Target, a GYD domain superfamily protein from the PVC group: MSSFLMLGKYSSESIKEMNPHRTDKAIGLIRELDGEVHSIYALLGEYDLAMLVDLSDNEKAMKASLGLSLLTGISFKTLPAVNVDDFDKIIGEM

Starting nanobody: DVQLVESGGGLVQPGGSLRLSCAASESDFDRVFTAWYRQGPGEQRELVAVILRNGISNYADSVKGRFTISRDNAKNMVYLLMSNLRPEDTAVYYCNRDFEPPWGQGTQVTVSS

Here is the predicted structure of the unmutated complex.
């Protein structure tokens, strides 16, 4: 499992369709890809949404990004991520 | 190699109904998404509806309330029930799974008064 930070930006059309079912659709899609949603935050600023998810690989992350766009109309920027504790272990082994 | 087969298109009057079908081989059962797209003359292909293996779905605004996407997991079939059809629904309709080739030949829907 790898971690991904998914930053979403609403379109003018997706803002009009904001509702709680959107969150359920997002969780359901990640689970269908055998992943897990750790957290979801509404944001102020350039991005409107942040999701922290675990997925097995980059192919799953690509499918998640595209699939969420189709399901919700939200554009996502998806960033591979590691936990800072794991990153510190990598540095400590150098 | 998996071939997607769209069927159920035809000529229909405004207000009519059609049911489109998307069939694939059993080797395609691991696919998570099925989406219907359409393409009118000289237009870009646009999303119509999407359904996940678990039944979660979404629709383009232009068809919401008129079209219903559904899935029969036992038969590995996805359907698009189109009701209250309008001339602007005229297009070739394509299905796709997991955003991967191959694309099928599509099925023509023509709504004409």
């Amino acid at each position: 499992m790898s971690s991904f930070l998914m930053l979403g930006k609403y379109s003018s059309e997706s803002i009009k369709e904001m509702n709680p079912h959107r969150t359920d659709k997002a969780i359901g899609l990640i689970r269908e890809l055998d992943g897990e949603v750790h957290s979801i935050y509404a944001l102020l600023g350039e991005y409107d949404l942040a999701m922290l998810v675990d997925l097995s690989d980059n192919e799953k992350a690509m499918k998640a990004s595209l699939g969420l766009s189709l399901l919700t109309g939200i554009s996502f920027k998806t960033l591979p991520a590691v936990n800072v504790d794991d990153f510190d272990k990598i540095i400590g082994e150098m | 190699d998996v071939q997607l087969v769209e069927s159920g298109g035809g000529l229909v009057q405004p207000g009519g109904s059609l049911r489109l079908s998307c069939a694939a081989s059993e080797s395609d059962f691991d696919r998570v998404f099925t989406a219907w797209y359409r393409q009118g003359p000289g237009e870009q292909r646009e999303l119509v509806a999407v359904i996940l293996r678990n039944g979660i779905s979404n629709y383009a605004d232009s068809v919401k309330g008129r079209f219903t996407i559904s899935r029969d997991n036992a038969k590995n079939m996805v359907y698009l029930l189109m009701s209250n059809l309008r001339p602007e629904d005229t297009a070739v309709y394509y299905c796709n799974r997991d955003f991967e080739p191959p694309w099928g030949q599509g099925t023509q829907v023509t709504v004409s008064s």

The site lay on the target's helices, where L29, L33, L66, G67, L70 and L71 formed a nonpolar patch bordered by charged residues, including K25, E32, E59 and K63. Nothing here was measured: all structures and effects are predictions. Numbering is sequential along each chain, with no antibody scheme, and every substitution is in the binder.

## Design 1: V50A

V50, in CDR2, packed against target L70 and L71. When introduced into the starting binder, V50A was predicted to impair binding. No reliable pose emerged, possibly because alanine was too short to reach those leucines.

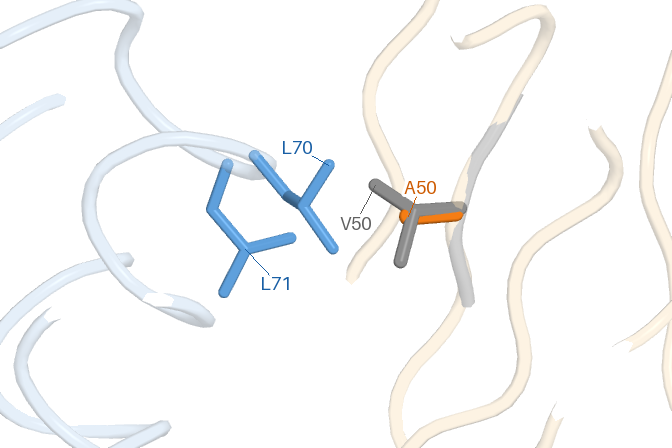
V50A near target L70 and L71, with the old side chain gray, the new one orange and target residues blue. Each close-up shows one of several predicted models, with close polar atoms joined by dashes; the text follows the consensus of the predictions, so the two can differ.

## Design 2: V32Y+F99L

V32, in CDR1, touched target E32 and L33, while F99, in CDR3, rested on target L66, G67 and L70. The pair's computed effect on binding was essentially nil. Y32 reached further, adding target K60 and K63, and L99 lost G67. Binder F33 shifted its contact from target K63 to L70. Gains and losses may have cancelled.

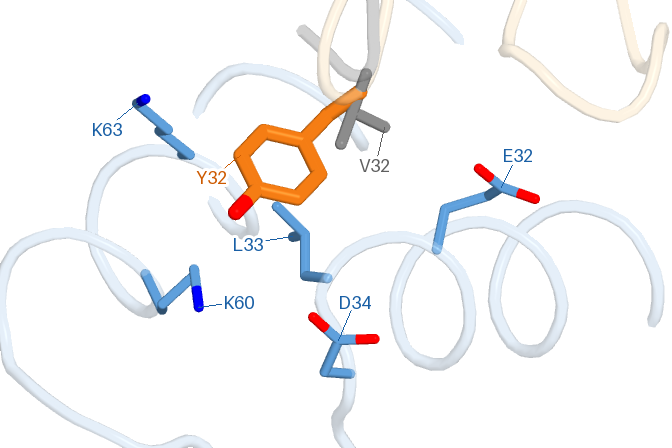
V32Y with target E32, L33, K60 and K63.

## Design 3: V32Y

Here only V32, beside target E32 and L33, was replaced. It seemed that V32Y left predicted affinity lower. The complex had no dependable pose, suggesting that the bulky ring was hard to accommodate and that F99L had offset its cost.

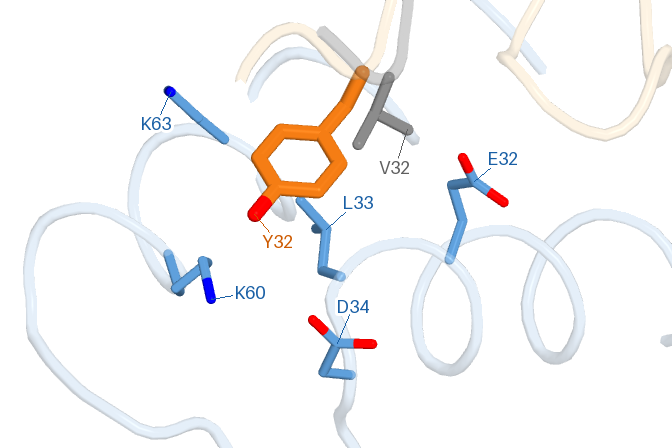
V32Y beside target E32, L33, K60 and K63.

## Design 4: S57G+F99W

The backbone of S57, in CDR2, hydrogen-bonded to target K25, and F99 covered target L66, G67 and L70. Together, the substitutions were expected to leave the complex about as strong as before. W99 kept those partners, but G57 only grazed target K25 and L71. Binder F33 also lost target K63, and binder V50 lost L70. The larger ring brought no evident advantage in this pairing.

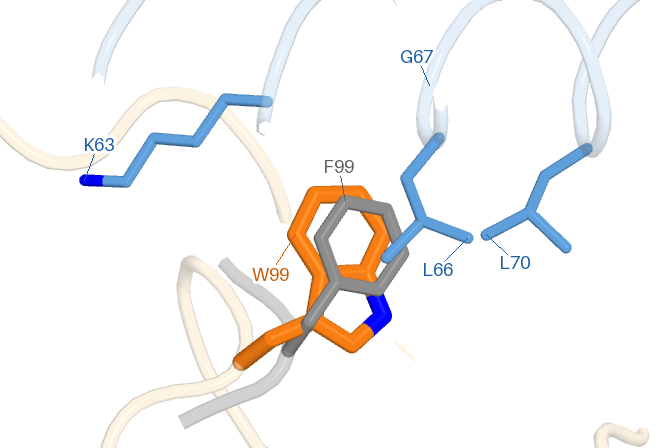
F99W with target K63, L66, G67 and L70.

## Design 5: F33V+L52Y

F33, in CDR1, contacted target L29, K63 and G67, and L52, in CDR2, sat against target L29 and L71. Built from the starting design, this variant was the weaker predicted binder. Its placement was uncertain, and either the lost ring at 33 or the added ring at 52 could have been responsible.

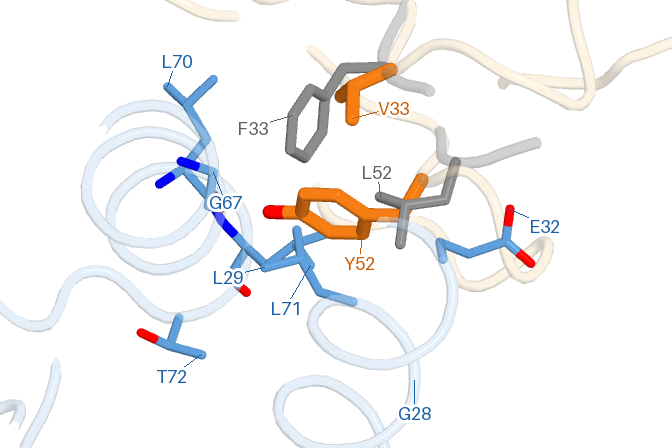
L52Y and F33V laid onto the earlier pose, near target L29, G67, L70 and L71.

## Design 6: V50M+L52F

V50 and L52 flanked target L71, also touching target L70 and L29 respectively. Introducing V50M+L52F impaired modelled binding and left no convincing pose. Both replacements were nonpolar but larger, so crowding was a plausible cause.

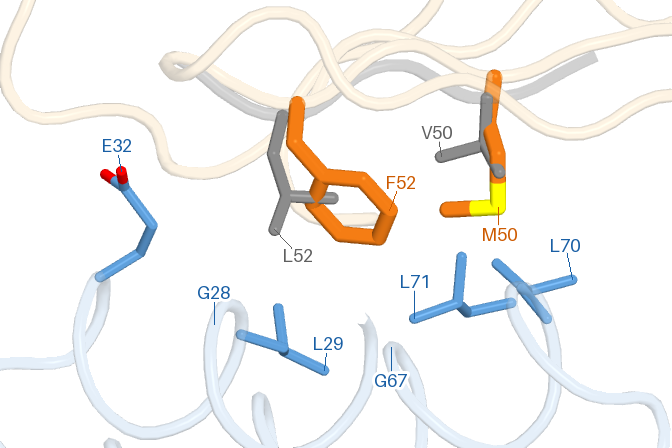
L52F and V50M with target L29, G67, L70 and L71.

## Design 7: L52Y

This design changed only L52, the neighbor of target L29 and L71. The predicted effect was unfavorable, and the binder found no well-defined position. Tyrosine alone was therefore enough to do harm, perhaps because a flat, hydroxyl-tipped ring fitted poorly between the target leucines.

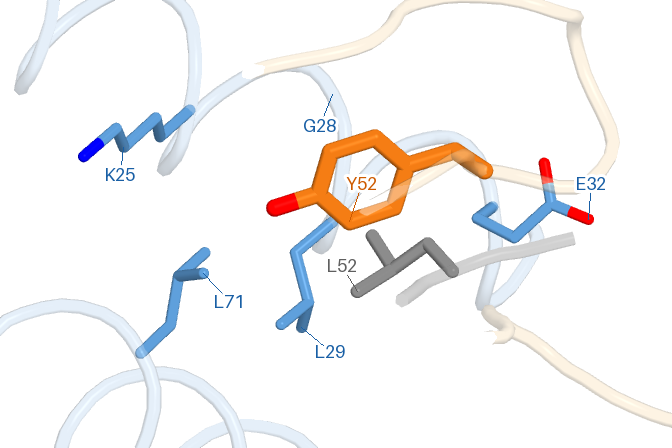
L52Y with target G28, L29, E32 and L71.

## Design 8: D98E

D98, in CDR3, packed against target K63 and formed a salt bridge with it. D98E appeared to leave predicted affinity higher, and it became the best design so far. E98 kept both interactions, and its extra methylene may have let the charges meet more comfortably. Nearby, binder F33 exchanged target L29 for L70, and binder F99 lost target G67.

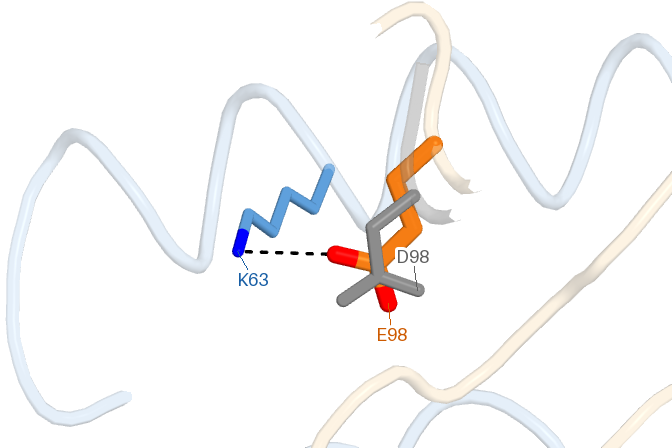
D98E with target K63.

## Design 9: E98I

The newly installed E98 paired with target K63. E98I was expected to weaken the complex greatly, and no trustworthy pose remained. Isoleucine cannot form a salt bridge, which suggested that the acidic group shared by aspartate and glutamate mattered here.

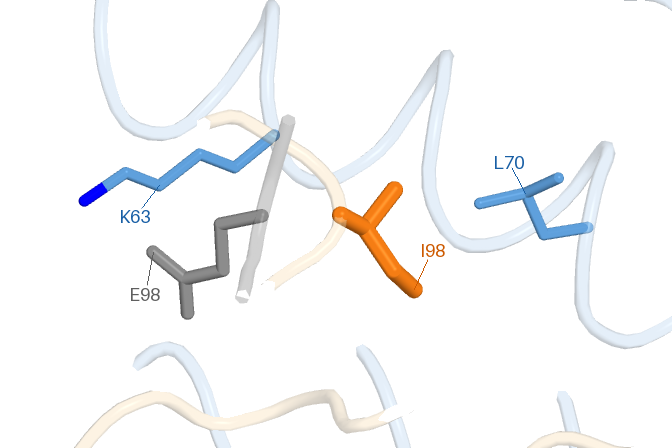
E98I with target K63 and L70.

## Design 10: F33L+S57D

F33 now lay on target G67 and L70, while S57 held its backbone hydrogen bond to target K25. Built from the D98E design, this variant was predicted to bind about equally well and was not kept. L33 retained only target L70, and binder I56 picked up target G28. D57 preserved the hydrogen bond, as a main-chain interaction can survive a change of side chain.

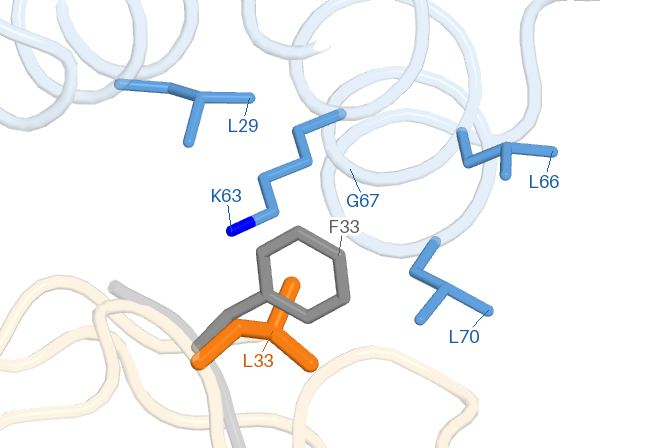
F33L with target L29, K63, L66, G67 and L70.

## Design 11: P101E

P101, in CDR3, had no consistent contact with the target. When introduced alongside D98E, P101E improved predicted binding, giving a new best design so far. E101 made no lasting contact either, so the contacts did not explain the gain. Removing proline's backbone constraint might have helped the loop settle.

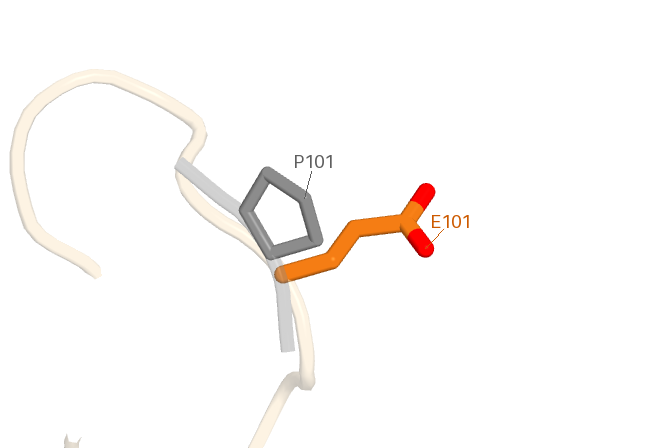
P101E, with no target residue close enough to draw.

## Design 12: L52P+F99R

L52 touched target L29 and L71, and F99 touched target L66 and L70. The computed effect of this pair was strongly unfavorable, with no credible pose. Proline could have distorted CDR2, and arginine would have brought a charge to a greasy surface, but their shares could not be separated.

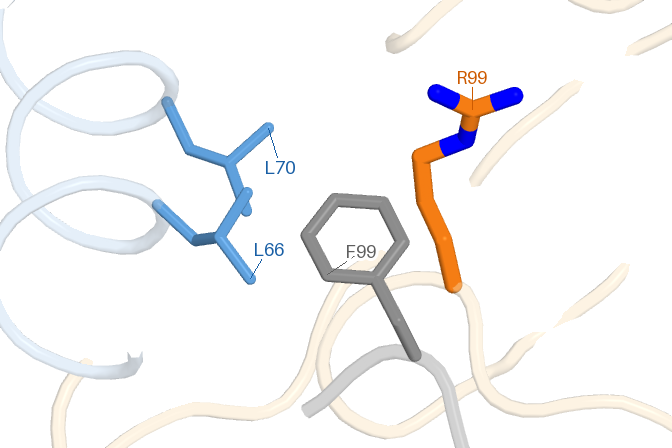
F99R laid onto the earlier pose, with target L66 and L70.

## Design 13: V32Y

V32 still contacted target E32 and L33 in the design carrying D98E+P101E. On this background, V32Y appeared to lower predicted affinity. Y32 added target K60 and K63, but binder N58 lost its hydrogen bond to the backbone of target L70. The ring may have nudged the binder out of register, outweighing its extra reach.

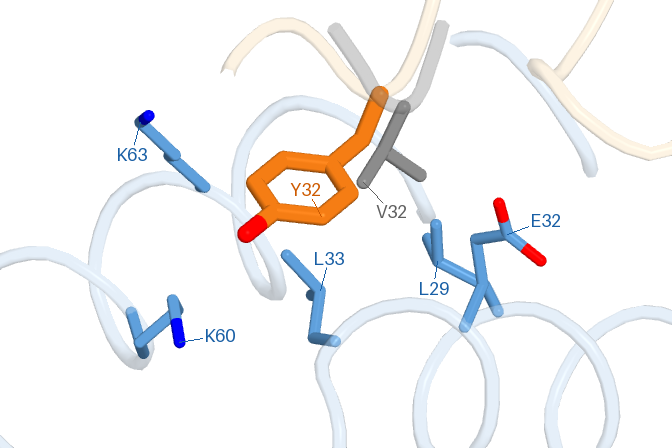
V32Y among target L29, E32, L33, K60 and K63.

## Design 14: L52F

L52 remained against target L29 and L71. L52F alone was expected to weaken the complex severely, and it yielded no reliable pose. Since phenylalanine lacks tyrosine's hydroxyl, the size and shape of the ring were the likelier problem for both.

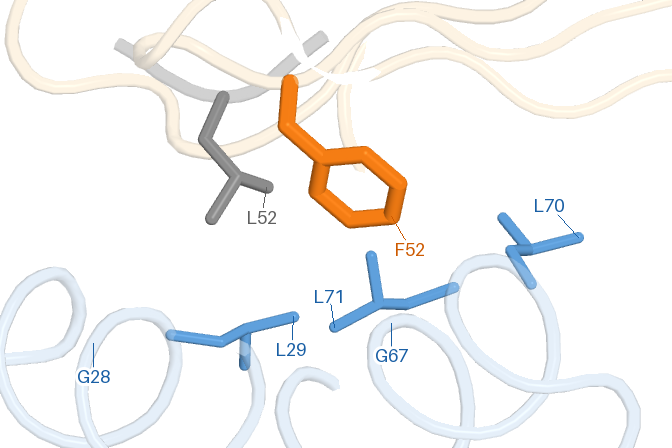
L52F with target G28, L29, G67, L70 and L71.

## Design 15: N58P

N58, in CDR2, hydrogen-bonded to the backbone of target L70 and L71 and packed against L71. Made from the best design so far, the N58P variant was a far weaker predicted binder. Its pose was unresolved. Proline has no hydrogen-bond donor and restricts the main chain, so it probably removed this anchor and may have bent the strand.

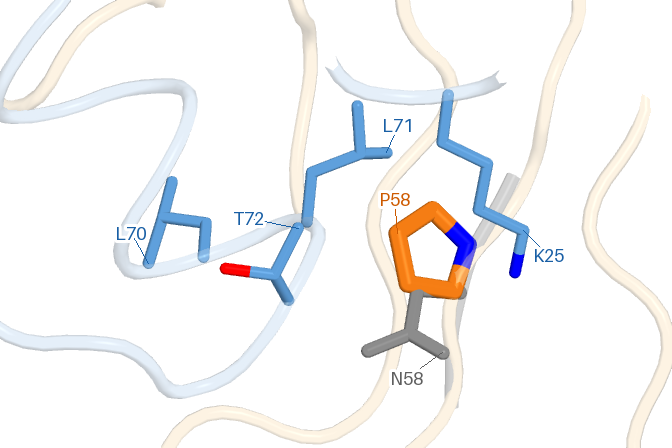
N58P laid onto the earlier pose, with target K25, L70, L71 and T72.

## Design 16: N54S+S57N

N54, in CDR2, touched and hydrogen-bonded to target E32, and the S57 backbone bonded to target K25. Introduced together, these substitutions improved modelled binding and were carried forward. S54 engaged target E32 through both side chain and backbone, while N57 kept the K25 bond. Binder L52 gained contact with target E32, and binder R53 traded its salt bridge to E32 for a backbone hydrogen bond. The loop may have fitted more closely, though neither substitution was tested alone.

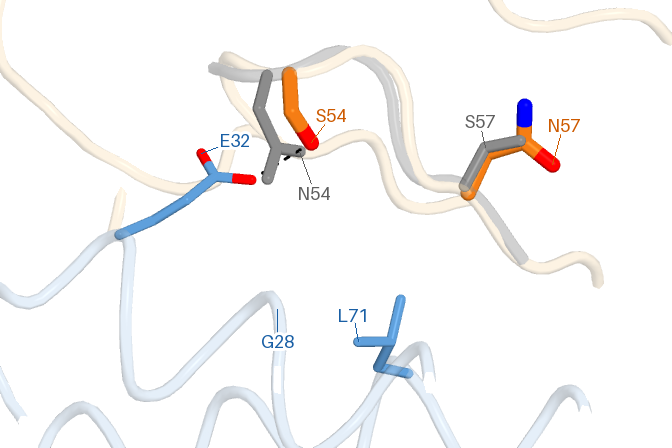
N54S and S57N with target G28, E32 and L71.

## Design 17: R53E

R53, in CDR2, hydrogen-bonded to target E32 through its own backbone and to the backbone of E32. The predicted effect of R53E was unfavorable. E53 kept the bond from its own backbone but lost the other, and it placed a negative charge near target E32. Repulsion probably contributed to the loss.

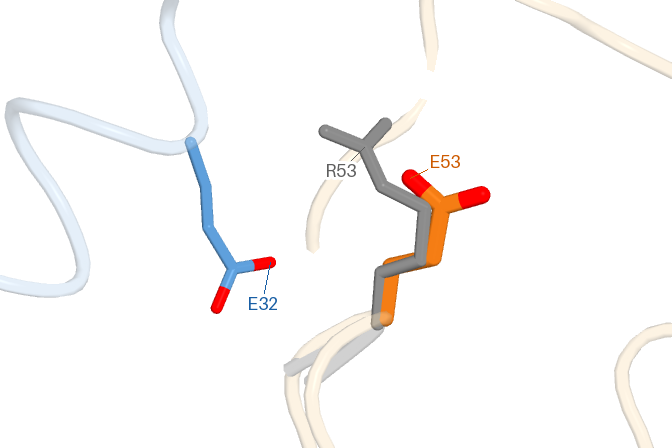
R53E with target E32.

## Design 18: R31V+F99G

R31, in CDR1, sat near the similarly charged target K63, and F99 packed against target L66 and L70. The pair seemed to leave predicted affinity higher, and it became the best design so far. V31 made no persistent contact, and G99 just brushed target L66. Binder E100 came near target E59, and binder R53 lost the bond from its backbone to target E32. Relief of repulsion or a more flexible CDR3 may have outweighed the lost packing, but neither substitution could be credited alone.

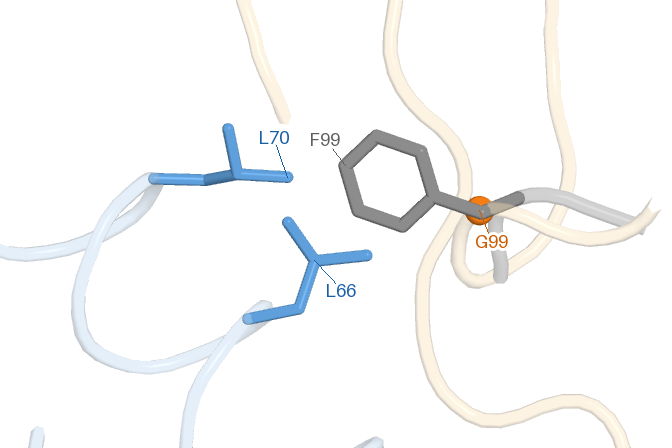
F99G with target L66 and L70.

## Design 19: D28N

D28, in CDR1, made no sustained contact with the target. D28N was expected to leave the complex essentially unchanged and was not kept. N28 also stayed clear of the target, so the charge probably mattered little there.

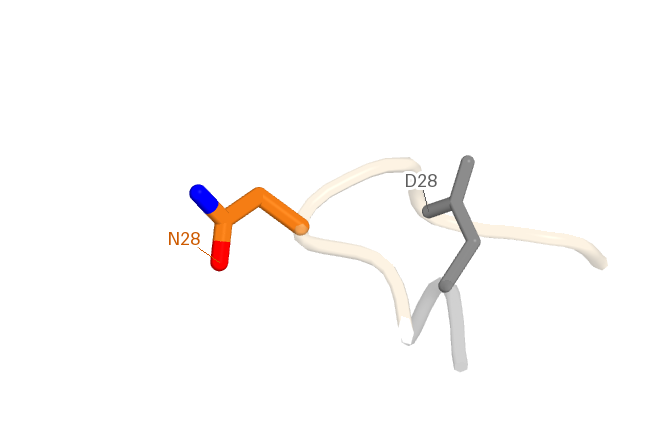
D28N, with the old binder laid onto the new pose and no target residue close enough to draw.

## The resulting binder

The best overall was design 18, carrying R31V+N54S+S57N+D98E+F99G+P101E. It was predicted to bind far better than the start, although confidence in its interface was only moderate.

Final sequence: DVQLVESGGGLVQPGGSLRLSCAASESDFDVVFTAWYRQGPGEQRELVAVILRSGINNYADSVKGRFTISRDNAKNMVYLLMSNLRPEDTAVYYCNREGEEPWGQGTQVTVSS

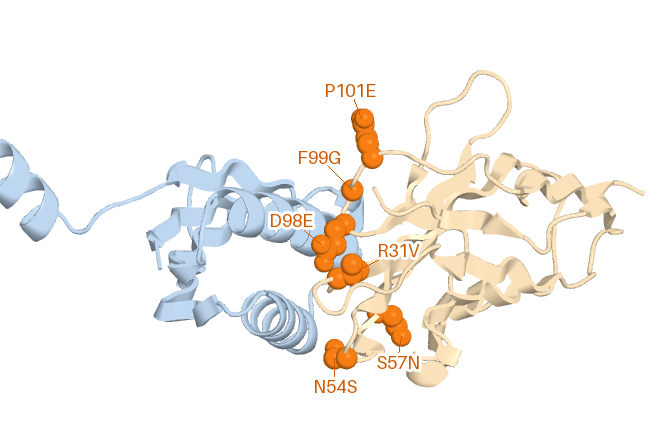
The final complex, with the target pale blue, the binder pale orange and side chains that differ from the start as orange spheres.

## What this target wants

The predictions favored medium-sized aliphatic side chains against the target's leucines: binder V50 on L70 and L71, L52 between L29 and L71, and V32 beside L33. Binder F33, L47 and I56 completed the nonpolar surface. Alanine at 50, aromatic rings at 52 and tyrosine alone at 32 were disfavored. Position 99 appeared more forgiving, accepting leucine, tryptophan or glycine, though each came with another substitution.

Around that core, the models favored an acid at binder position 98, preferably glutamate, joining binder E100 against target K63. Binder N58 held the backbone of target L70 and L71, the backbone at 57 held target K25, and R53 and S54 offered hydrogen bonds to target E32. The best design also had no positive charge at 31, and glutamate outperformed proline at 101 without a steady contact. The predictions argued against replacing the acid at 98 with isoleucine, putting proline at 58, or facing target E32 with an acid at 53.